The target is a putative mitogen-activated protein kinase kinase kinase 7-like protein from Sycon ciliatum.

Target sequence: MTRGVGTLRWKSPESVRGEHYNEKADIYSYGVVLWEIFTRQTPYGHLKRETDVEKAIENGHQLPIPPAMPYDYRHLVEACLRPKAANRPCFSDILHDLEVQQVNA

Starting nanobody, numbered sequentially along its chain: QVQLVESGGGLVQAGDSLRLSCAASGRSVSAFGMGWFRQALGKEREFVAVIEWDDGSTYYTDSVKGRFTISRDNAKNTVYLQMNSLKPEDTAVYYCARRGLFASRNYRSLKNYSYWGQGTQVTVSS

Structure prediction before any mutation:
């Protein structure tokens, strides 16, 4: 997996640290995209220098979750953005839960 | 896929204790809220207990408070329900469930759980 400069703000903490990449890193990036879709803001937009962004991600600084975010959406976003990869859901969890939600709707 | 398998049910006398286990396989459930529900013959499945993943907070339906304790052992990928001072009214099939990623805060609602076990029968005779 190539680490591109233009994707830094969507990278998982372990990816920024140069650690082994797996599906859980993509889950984190997915969570950042969900956050971005709701907030319509750039992740860590108050941080201008890339080195400051890297430090924030490495230190586990959380993207601010606005109070207006619906709880079910927030719950998914927060789960995807958990600092430890092992605590994040996998894509099959997300797909299964979407299918269950559609049946129940 | 995650599979949940309950065990520890059986026939006991009123006042006895039982410990139910819910063994999860396929993937870890340590990062998910986990719950117990029960369904008595001819009745709807109802909430019994839940344990949250992050701080370990627990919540119980009123009829079991002080008698039942939910716990988890993440190293064994297992959730437990310790049932003390059992009553005939506790007779039911007990189900383990994993909280869904799109779940609302209502931990009592069946719709907020996305994986379910097959159940284990608990029968409490007078």
């Amino acid at each position: 997996m190539t680490r591109g400069v233009g994707t830094l703000r969507w990278k998982s903490p372990e990816s920024v640290r140069g650690e082994h990449y797996n599906e859980k890193a993509d889950i984190y990036s997915y969570g950042v995209v969900l956050w971005e879709i709701f907030t319509r803001q750039t992740p860590y937009g108050h941080l201008k220098r890339e080195t400051d962004v890297e430090k924030a991600i490495e230190n586990g600084h959380q993207l601010p979750i606005p109070p207006a975010m619906p709880y079910d959406y927030r719950h998914l976003v927060e789960a995807c953005l958990r600092p430890k990869a092992a605590n994040r859901p996998c894509f099959s969890d997300i797909l299964h839960d979407l299918e269950v939600q559609q049946v129940n709707a | 896929q995650v599979q949940l398998v309950e065990s520890g049910g059986g026939l006991v006398q009123a006042g006895d204790s039982l410990r139910l286990s819910c063994a999860a396989s396929g993937r870890s459930v340590s990062a998910f809220g986990m719950g117990w529900f029960r369904q008595a013959l001819g009745k709807e499945r109802e909430f019994v207990a839940v344990i949250e993943w992050d701080d370990g907070s627990t919540y119980y339906t009123d009829s079991v408070k002080g008698r039942f304790t939910i716990s988890r052992d993440n190293a064994k990928n297992t959730v437990y329900l310790q049932m003390n001072s059992l009553k005939p009214e506790d007779t039911a099939v007990y189900y383990c469930a994993r909280r869904g990623l799109f779940a609302s805060r209502n931990y009592r609602s069946l719709k907020n759980y996305s994986y379910w076990g097959q159940g284990t029968q608990v029968t409490v005779s007078s």

Every structure and binding outcome here is a prediction from modeled target–binder complexes, not a measurement.

## Leucine at 27

Is binding enhanced by p.Arg27Leu, in the binder's CDR1 loop? No, predicted binding is essentially unaltered. Arg27 rests against the target's Cys90 and forms a salt bridge with its Asp93, while leucine finds no lasting contact. New hydrogen bonds from binder Ser30 and Tyr115 may offset the loss. The starting sequence remains the working design.

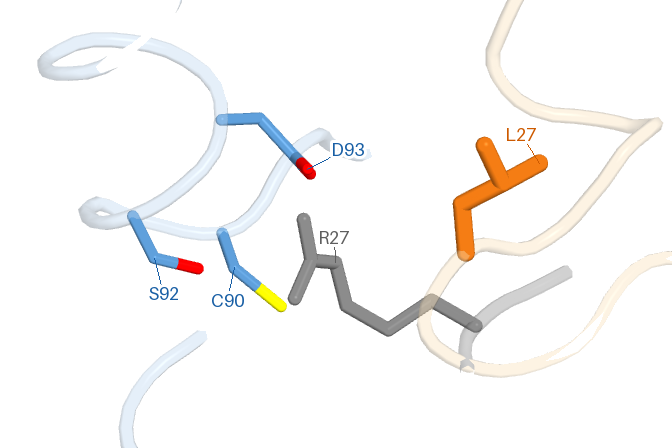
The p.Arg27Leu substitution, with the old side chain gray, the new one orange, and target Cys90, Ser92 and Asp93 blue. Here and below, any dashes link polar atoms that lie close in one sampled model; the description keeps to bonds found in a majority of the models.

## Asparagine at 114

Would p.Ser114Asn, in CDR3, hurt the binder's grip? Yes, it is predicted to weaken binding. Both side chains hydrogen-bond to target Asp97, but asparagine loses serine's contact with target Val100. Although binder Tyr115 gains a hydrogen bond, the smaller serine seems to fit better, and it stays.

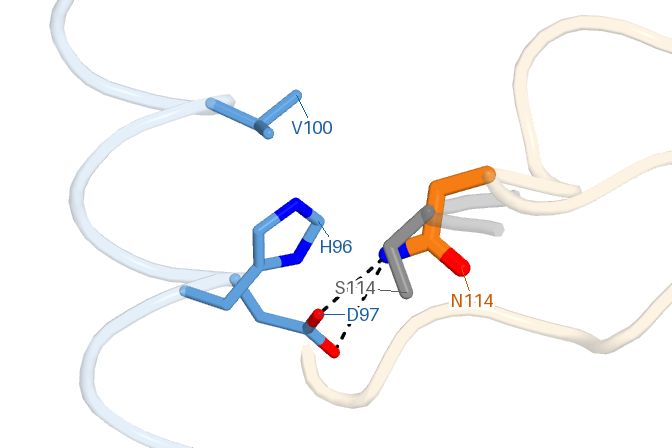
The p.Ser114Asn substitution beside target His96, Asp97 and Val100.

## Leucine at 32, valine at 115

Does p.Phe32Leu + p.Tyr115Val make the association less stable? Yes, the modeled association becomes less stable. In CDR1, Phe32 lies against target Asp93, and in CDR3, Tyr115 lies against target His96. Leucine keeps no consistent contact and valine only grazes the histidine. The smaller side chains probably lack the rings' reach, though their effects cannot be separated. Neither is kept.

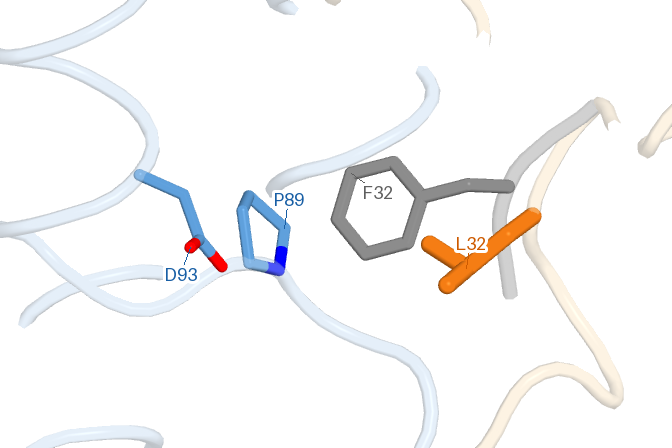
The p.Phe32Leu substitution near target Pro89 and Asp93.

## Leucine at 105

If only variants that improve binding make the cut, does p.Arg105Leu qualify? It doesn't; predicted binding is flat. Leucine leans on target Tyr71 as this CDR3 arginine does, suggesting that the contact needs no positive charge. Arg105 stays.

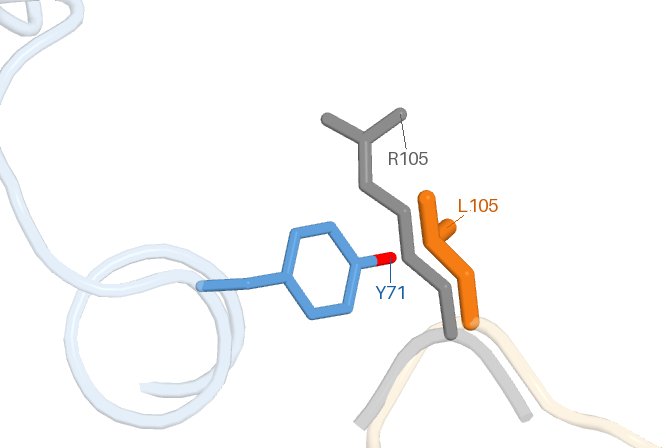
The p.Arg105Leu substitution next to target Tyr71.

## Serine at 103

Does p.Ala103Ser enhance binding to the target? No, computed binding is essentially unchanged. Either residue at this CDR3 position only brushes target Tyr71, Asp72 and His75. The added hydroxyl picks up no hydrogen bond to the target, and alanine is retained.

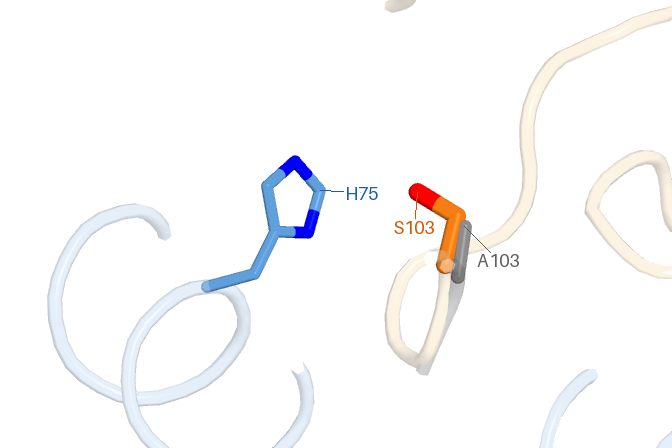
The p.Ala103Ser substitution with target His75.

## Asparagine at 98

Would p.Arg98Asn loosen the binder's hold? Yes, predicted binding weakens sharply. From the base of CDR3, Arg98 forms salt bridges with target Asp93 and Asp97. With asparagine, the binder cannot be placed reliably on the target, so there are no new contacts to interpret. A short, neutral amide is presumably a poor stand-in for a long, positive side chain between two acids. Arg98 stays.

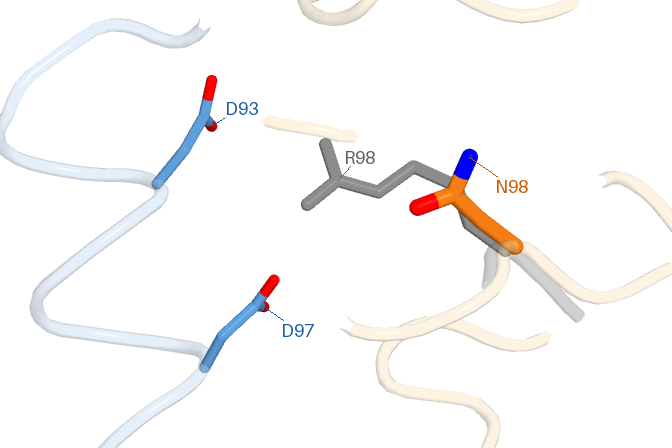
The p.Arg98Asn substitution with target Asp93 and Asp97.

## Asparagine at 27

Does p.Arg27Asn destabilize the complex? No, the association is predicted to become more stable. Asparagine keeps the contact with target Cys90 and replaces the salt bridge to target Asp93 with a hydrogen bond. Binder Ser30 gains a hydrogen bond to target Asn87, and binder Phe102 a backbone hydrogen bond with target Gln101.

There are costs too: binder Arg98 loses its bridge to target Asp97, and binder Ser114 its contact with target Val100. The benefit may therefore reflect a wider resettling of the loops. This variant becomes the working design.

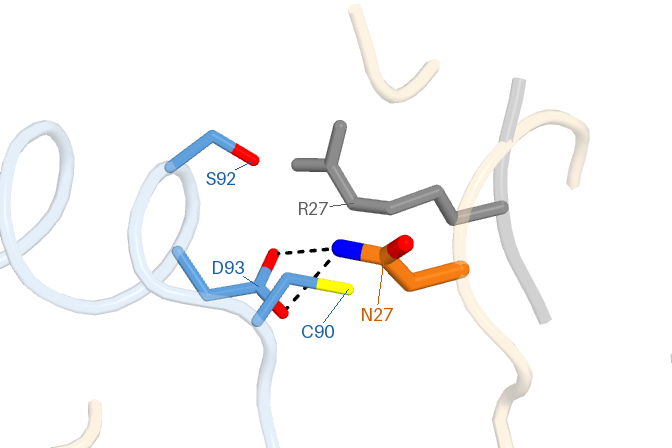
The p.Arg27Asn substitution beside target Cys90, Ser92 and Asp93.

## Tryptophan at 115

Does p.Tyr115Trp qualify as an improvement? It doesn't; predicted binding goes down. Like tyrosine, tryptophan both touches and hydrogen-bonds to target His96. Elsewhere, binder Ser114 regains target Val100, while binder Phe102 loses its backbone bond with target Gln101. These trades don't clearly explain the decline. Tyr115 is kept.

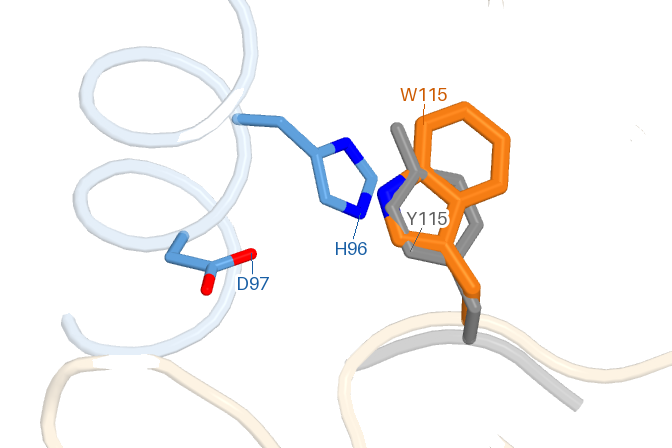
The p.Tyr115Trp substitution near target His96 and Asp97.

## Glutamate at 105

Is binding enhanced by p.Arg105Glu? No, it is predicted to be essentially unaltered. Reversing the charge removes a possible repulsion from target Arg74 and preserves the contact with target Tyr71, while polar contacts elsewhere come and go. Positive, neutral and negative residues fare alike here, so charge seems to matter little. The working design keeps arginine.

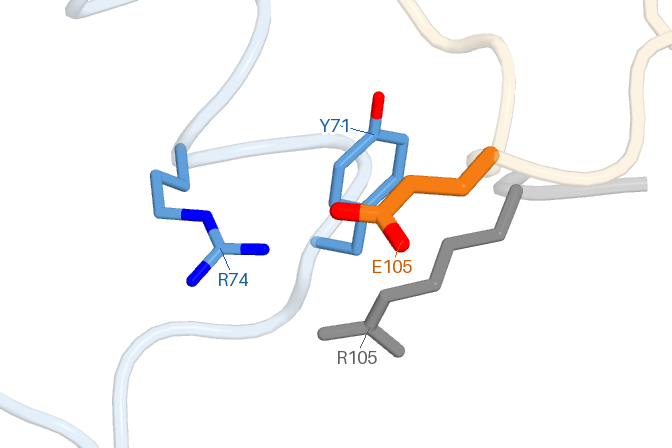
The p.Arg105Glu substitution with target Tyr71 and Arg74.

## Serine at 101

Would p.Leu101Ser hurt the binder's grip? Yes, it is expected to weaken binding severely. Leu101, in CDR3, nestles among target Leu76, Pro89, Asp93, Ile94 and Asp97, with backbone hydrogen bonds to target His75 and Asp97. The serine variant yields no trustworthy bound arrangement. A small polar side chain probably cannot fill this partly greasy pocket, and leucine stays.

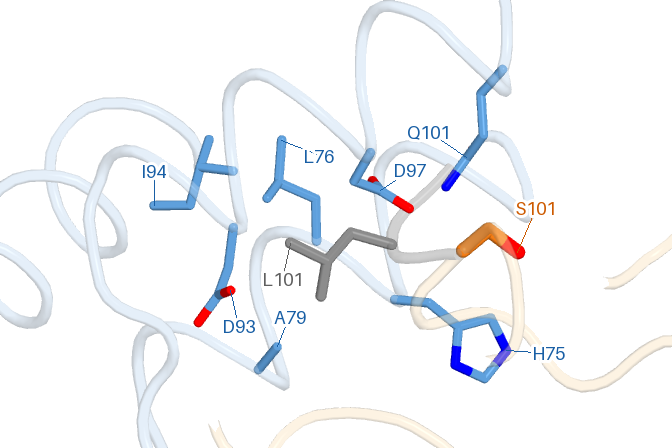
The p.Leu101Ser substitution among target residues including Leu76, Ile94 and Asp97.

## Alanine at 101, tryptophan at 115

Does p.Leu101Ala + p.Tyr115Trp make the association less stable? Yes, far less stable in the prediction. Of leucine's partners, alanine retains only target Asp97. Tryptophan touches target His96 without a hydrogen bond, and the CDR1 contacts rearrange. Since p.Tyr115Trp alone does less harm, the extra damage likely comes from emptying the leucine's pocket. Both substitutions are dropped.

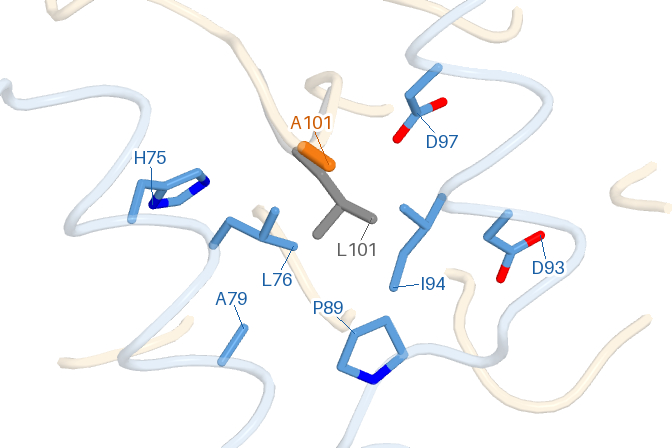
The p.Leu101Ala substitution among target residues including Leu76, Pro89, Ile94 and Asp97.

## Serine at 100, aspartate at 104

With better binding as the bar, does p.Gly100Ser + p.Ser104Asp qualify? It qualifies; predicted binding goes up. Before and after, both CDR3 positions only skim the target, 100 near its His75 and Asp97, and 104 near its Tyr71. Elsewhere, binder Arg98 recovers its bridge to target Asp97, binder Ser114 settles against that same acid, and binder Asn27 adds a hydrogen bond to target Ser92. The bonds gained earlier by binder Ser30 and Phe102 disappear.

Replacing a flexible glycine might steady the loop, but neither substitution is tested alone, so neither can claim the credit. Both enter the working design.

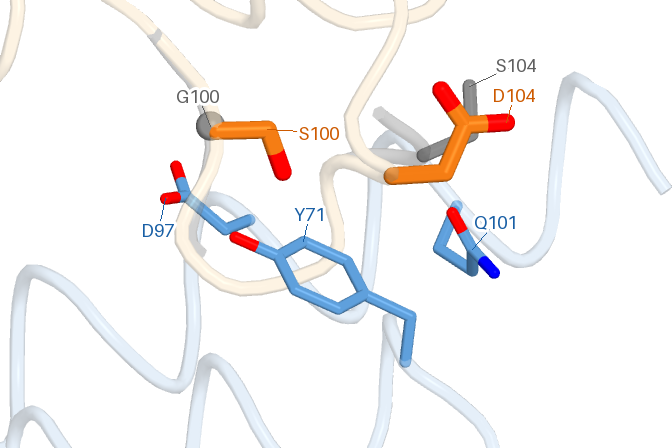
The p.Gly100Ser + p.Ser104Asp substitutions with target Tyr71, Asp97 and Gln101.

## Arginine at 27

Is binding enhanced by the reversal p.Asn27Arg? No, modeled binding is about the same. Hydrogen bonds to target Ser92 and Asp93 give way to the original Cys90 contact and Asp93 salt bridge. Asparagine's earlier advantage thus appears to depend on the rest of the binder. Asn27 stays.

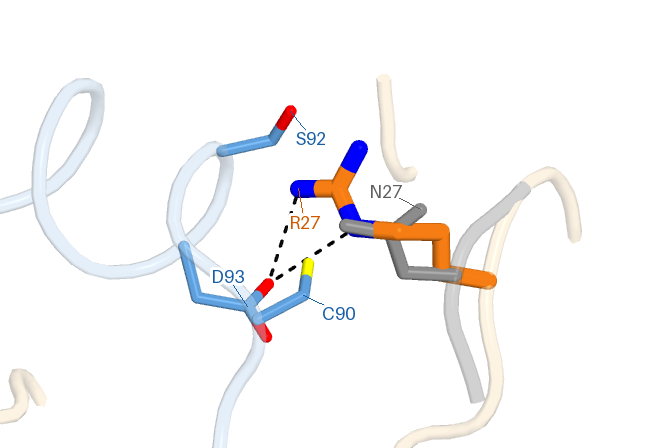
The p.Asn27Arg substitution beside target Cys90, Ser92 and Asp93.

## Isoleucine at 102

Would p.Phe102Ile weaken the binder's hold? No, it is predicted to improve it. This CDR3 position keeps its contacts with target Asp97, Leu98 and Gln101, and exchanges target Leu76 for Asp72. A compact, branched hydrophobic side chain may sit between these helices more comfortably than a flat ring, though the exchange alone doesn't explain the gain. Ile102 joins the working design.

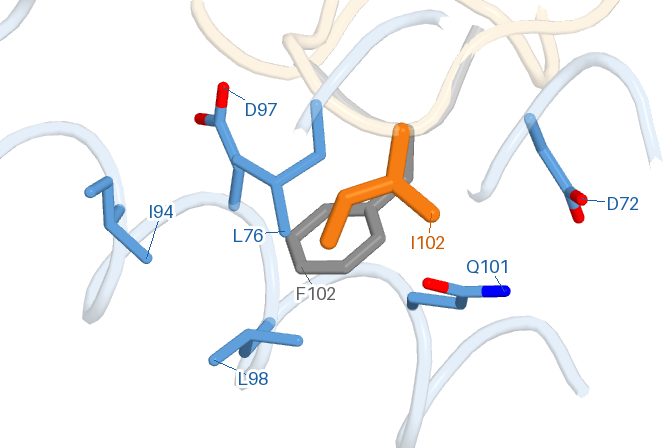
The p.Phe102Ile substitution among target residues including Asp72, Leu76, Leu98 and Gln101.

## Lysine at 98, isoleucine at 101

Does p.Arg98Lys + p.Leu101Ile destabilize the association? Yes, predicted stability falls steeply. Lysine bridges to target Asp97 but not Asp93, whereas arginine's broad charged tip engages both. Isoleucine retains the backbone bonds and most of leucine's contacts, but no longer presses against target Asp97. Either substitution could be responsible, and preserving charge and hydrophobicity is apparently not enough. Neither is carried forward.

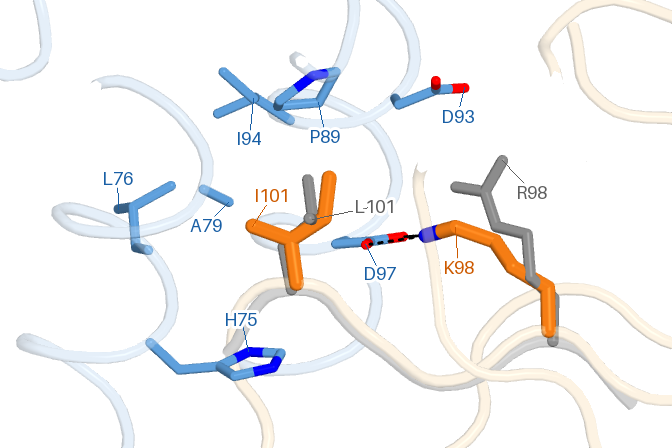
The p.Arg98Lys + p.Leu101Ile substitutions with target residues including Leu76, Asp93 and Asp97.

## Leucine at 32, asparagine at 101

Does p.Phe32Leu + p.Leu101Asn earn a place by improving binding? It doesn't; computed binding drops a long way. Leu32 loses phenylalanine's contacts with target Pro89 and Asp93 and merely grazes target Arg82. Asn101 keeps the backbone bonds and adds a hydrogen bond to target Asp97, but gives up target Leu76 and Ile94. Binder Asn27 also loses its hydrogen bonds. New polar contacts seem unable to repay the lost packing, though the blame cannot be divided. The working design is unchanged.

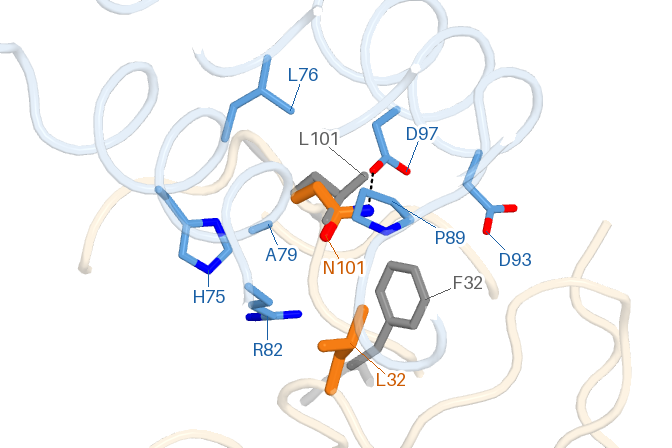
The p.Phe32Leu + p.Leu101Asn substitutions with target residues including Leu76, Arg82, Pro89 and Asp97.

## Leucine at 102

Is binding enhanced by p.Ile102Leu? No, predicted binding is essentially unaltered. Leucine keeps isoleucine's partners and adds target Leu76, while binder Ala103 gains a backbone hydrogen bond with target His75. Extra contacts need not bring extra benefit, and Ile102 stays.

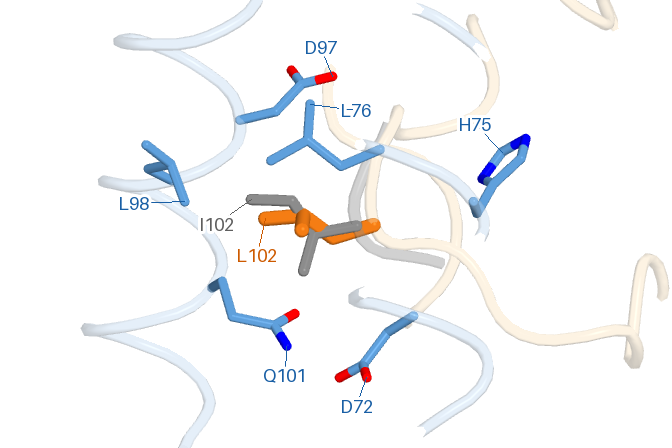
The p.Ile102Leu substitution among target residues including Asp72, His75, Leu76 and Leu98.

## What this target wants

The best design overall carries p.Arg27Asn + p.Gly100Ser + p.Phe102Ile + p.Ser104Asp. It is predicted to bind far better than the starting nanobody, with a confidently modeled interface.

Final sequence: QVQLVESGGGLVQAGDSLRLSCAASGNSVSAFGMGWFRQALGKEREFVAVIEWDDGSTYYTDSVKGRFTISRDNAKNTVYLQMNSLKPEDTAVYYCARRSLIADRNYRSLKNYSYWGQGTQVTVSS

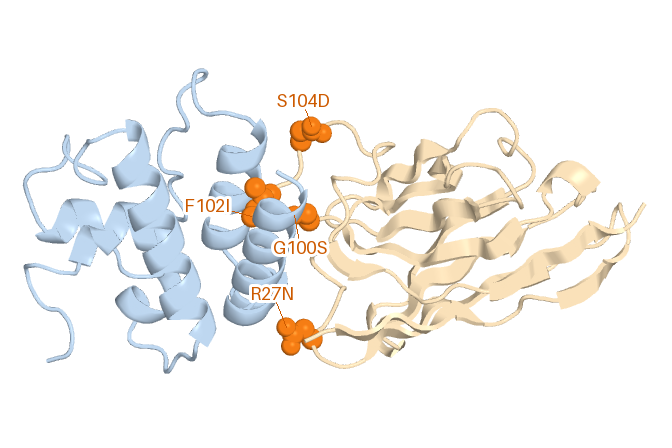
The whole final complex, with the target pale blue, the binder pale orange, and side chains that differ from the start as orange spheres.

The predictions favor a binder anchored by two CDR3 residues: Arg98, facing the target's Asp93 and Asp97, and Leu101, filling the pocket lined by its Leu76, Pro89 and Ile94. Every variant that alters either fares far worse.

Around that core, they favor isoleucine or leucine at binder position 102, a small serine at 114, and the aromatic Phe32 and Tyr115. Binder Ser100 and Asp104 help when introduced together, apparently indirectly. With that pair present, asparagine and arginine serve about equally at 27, while positions 103 and 105 tolerate the substitutions tried.

The predictions argue against small or polar residues at binder position 101, removing the charge at 98, asparagine at 114, tryptophan at 115, and trimming the rings at 32 and 115 together. Even lysine and isoleucine, introduced together, are predicted to be poor replacements for the two anchors.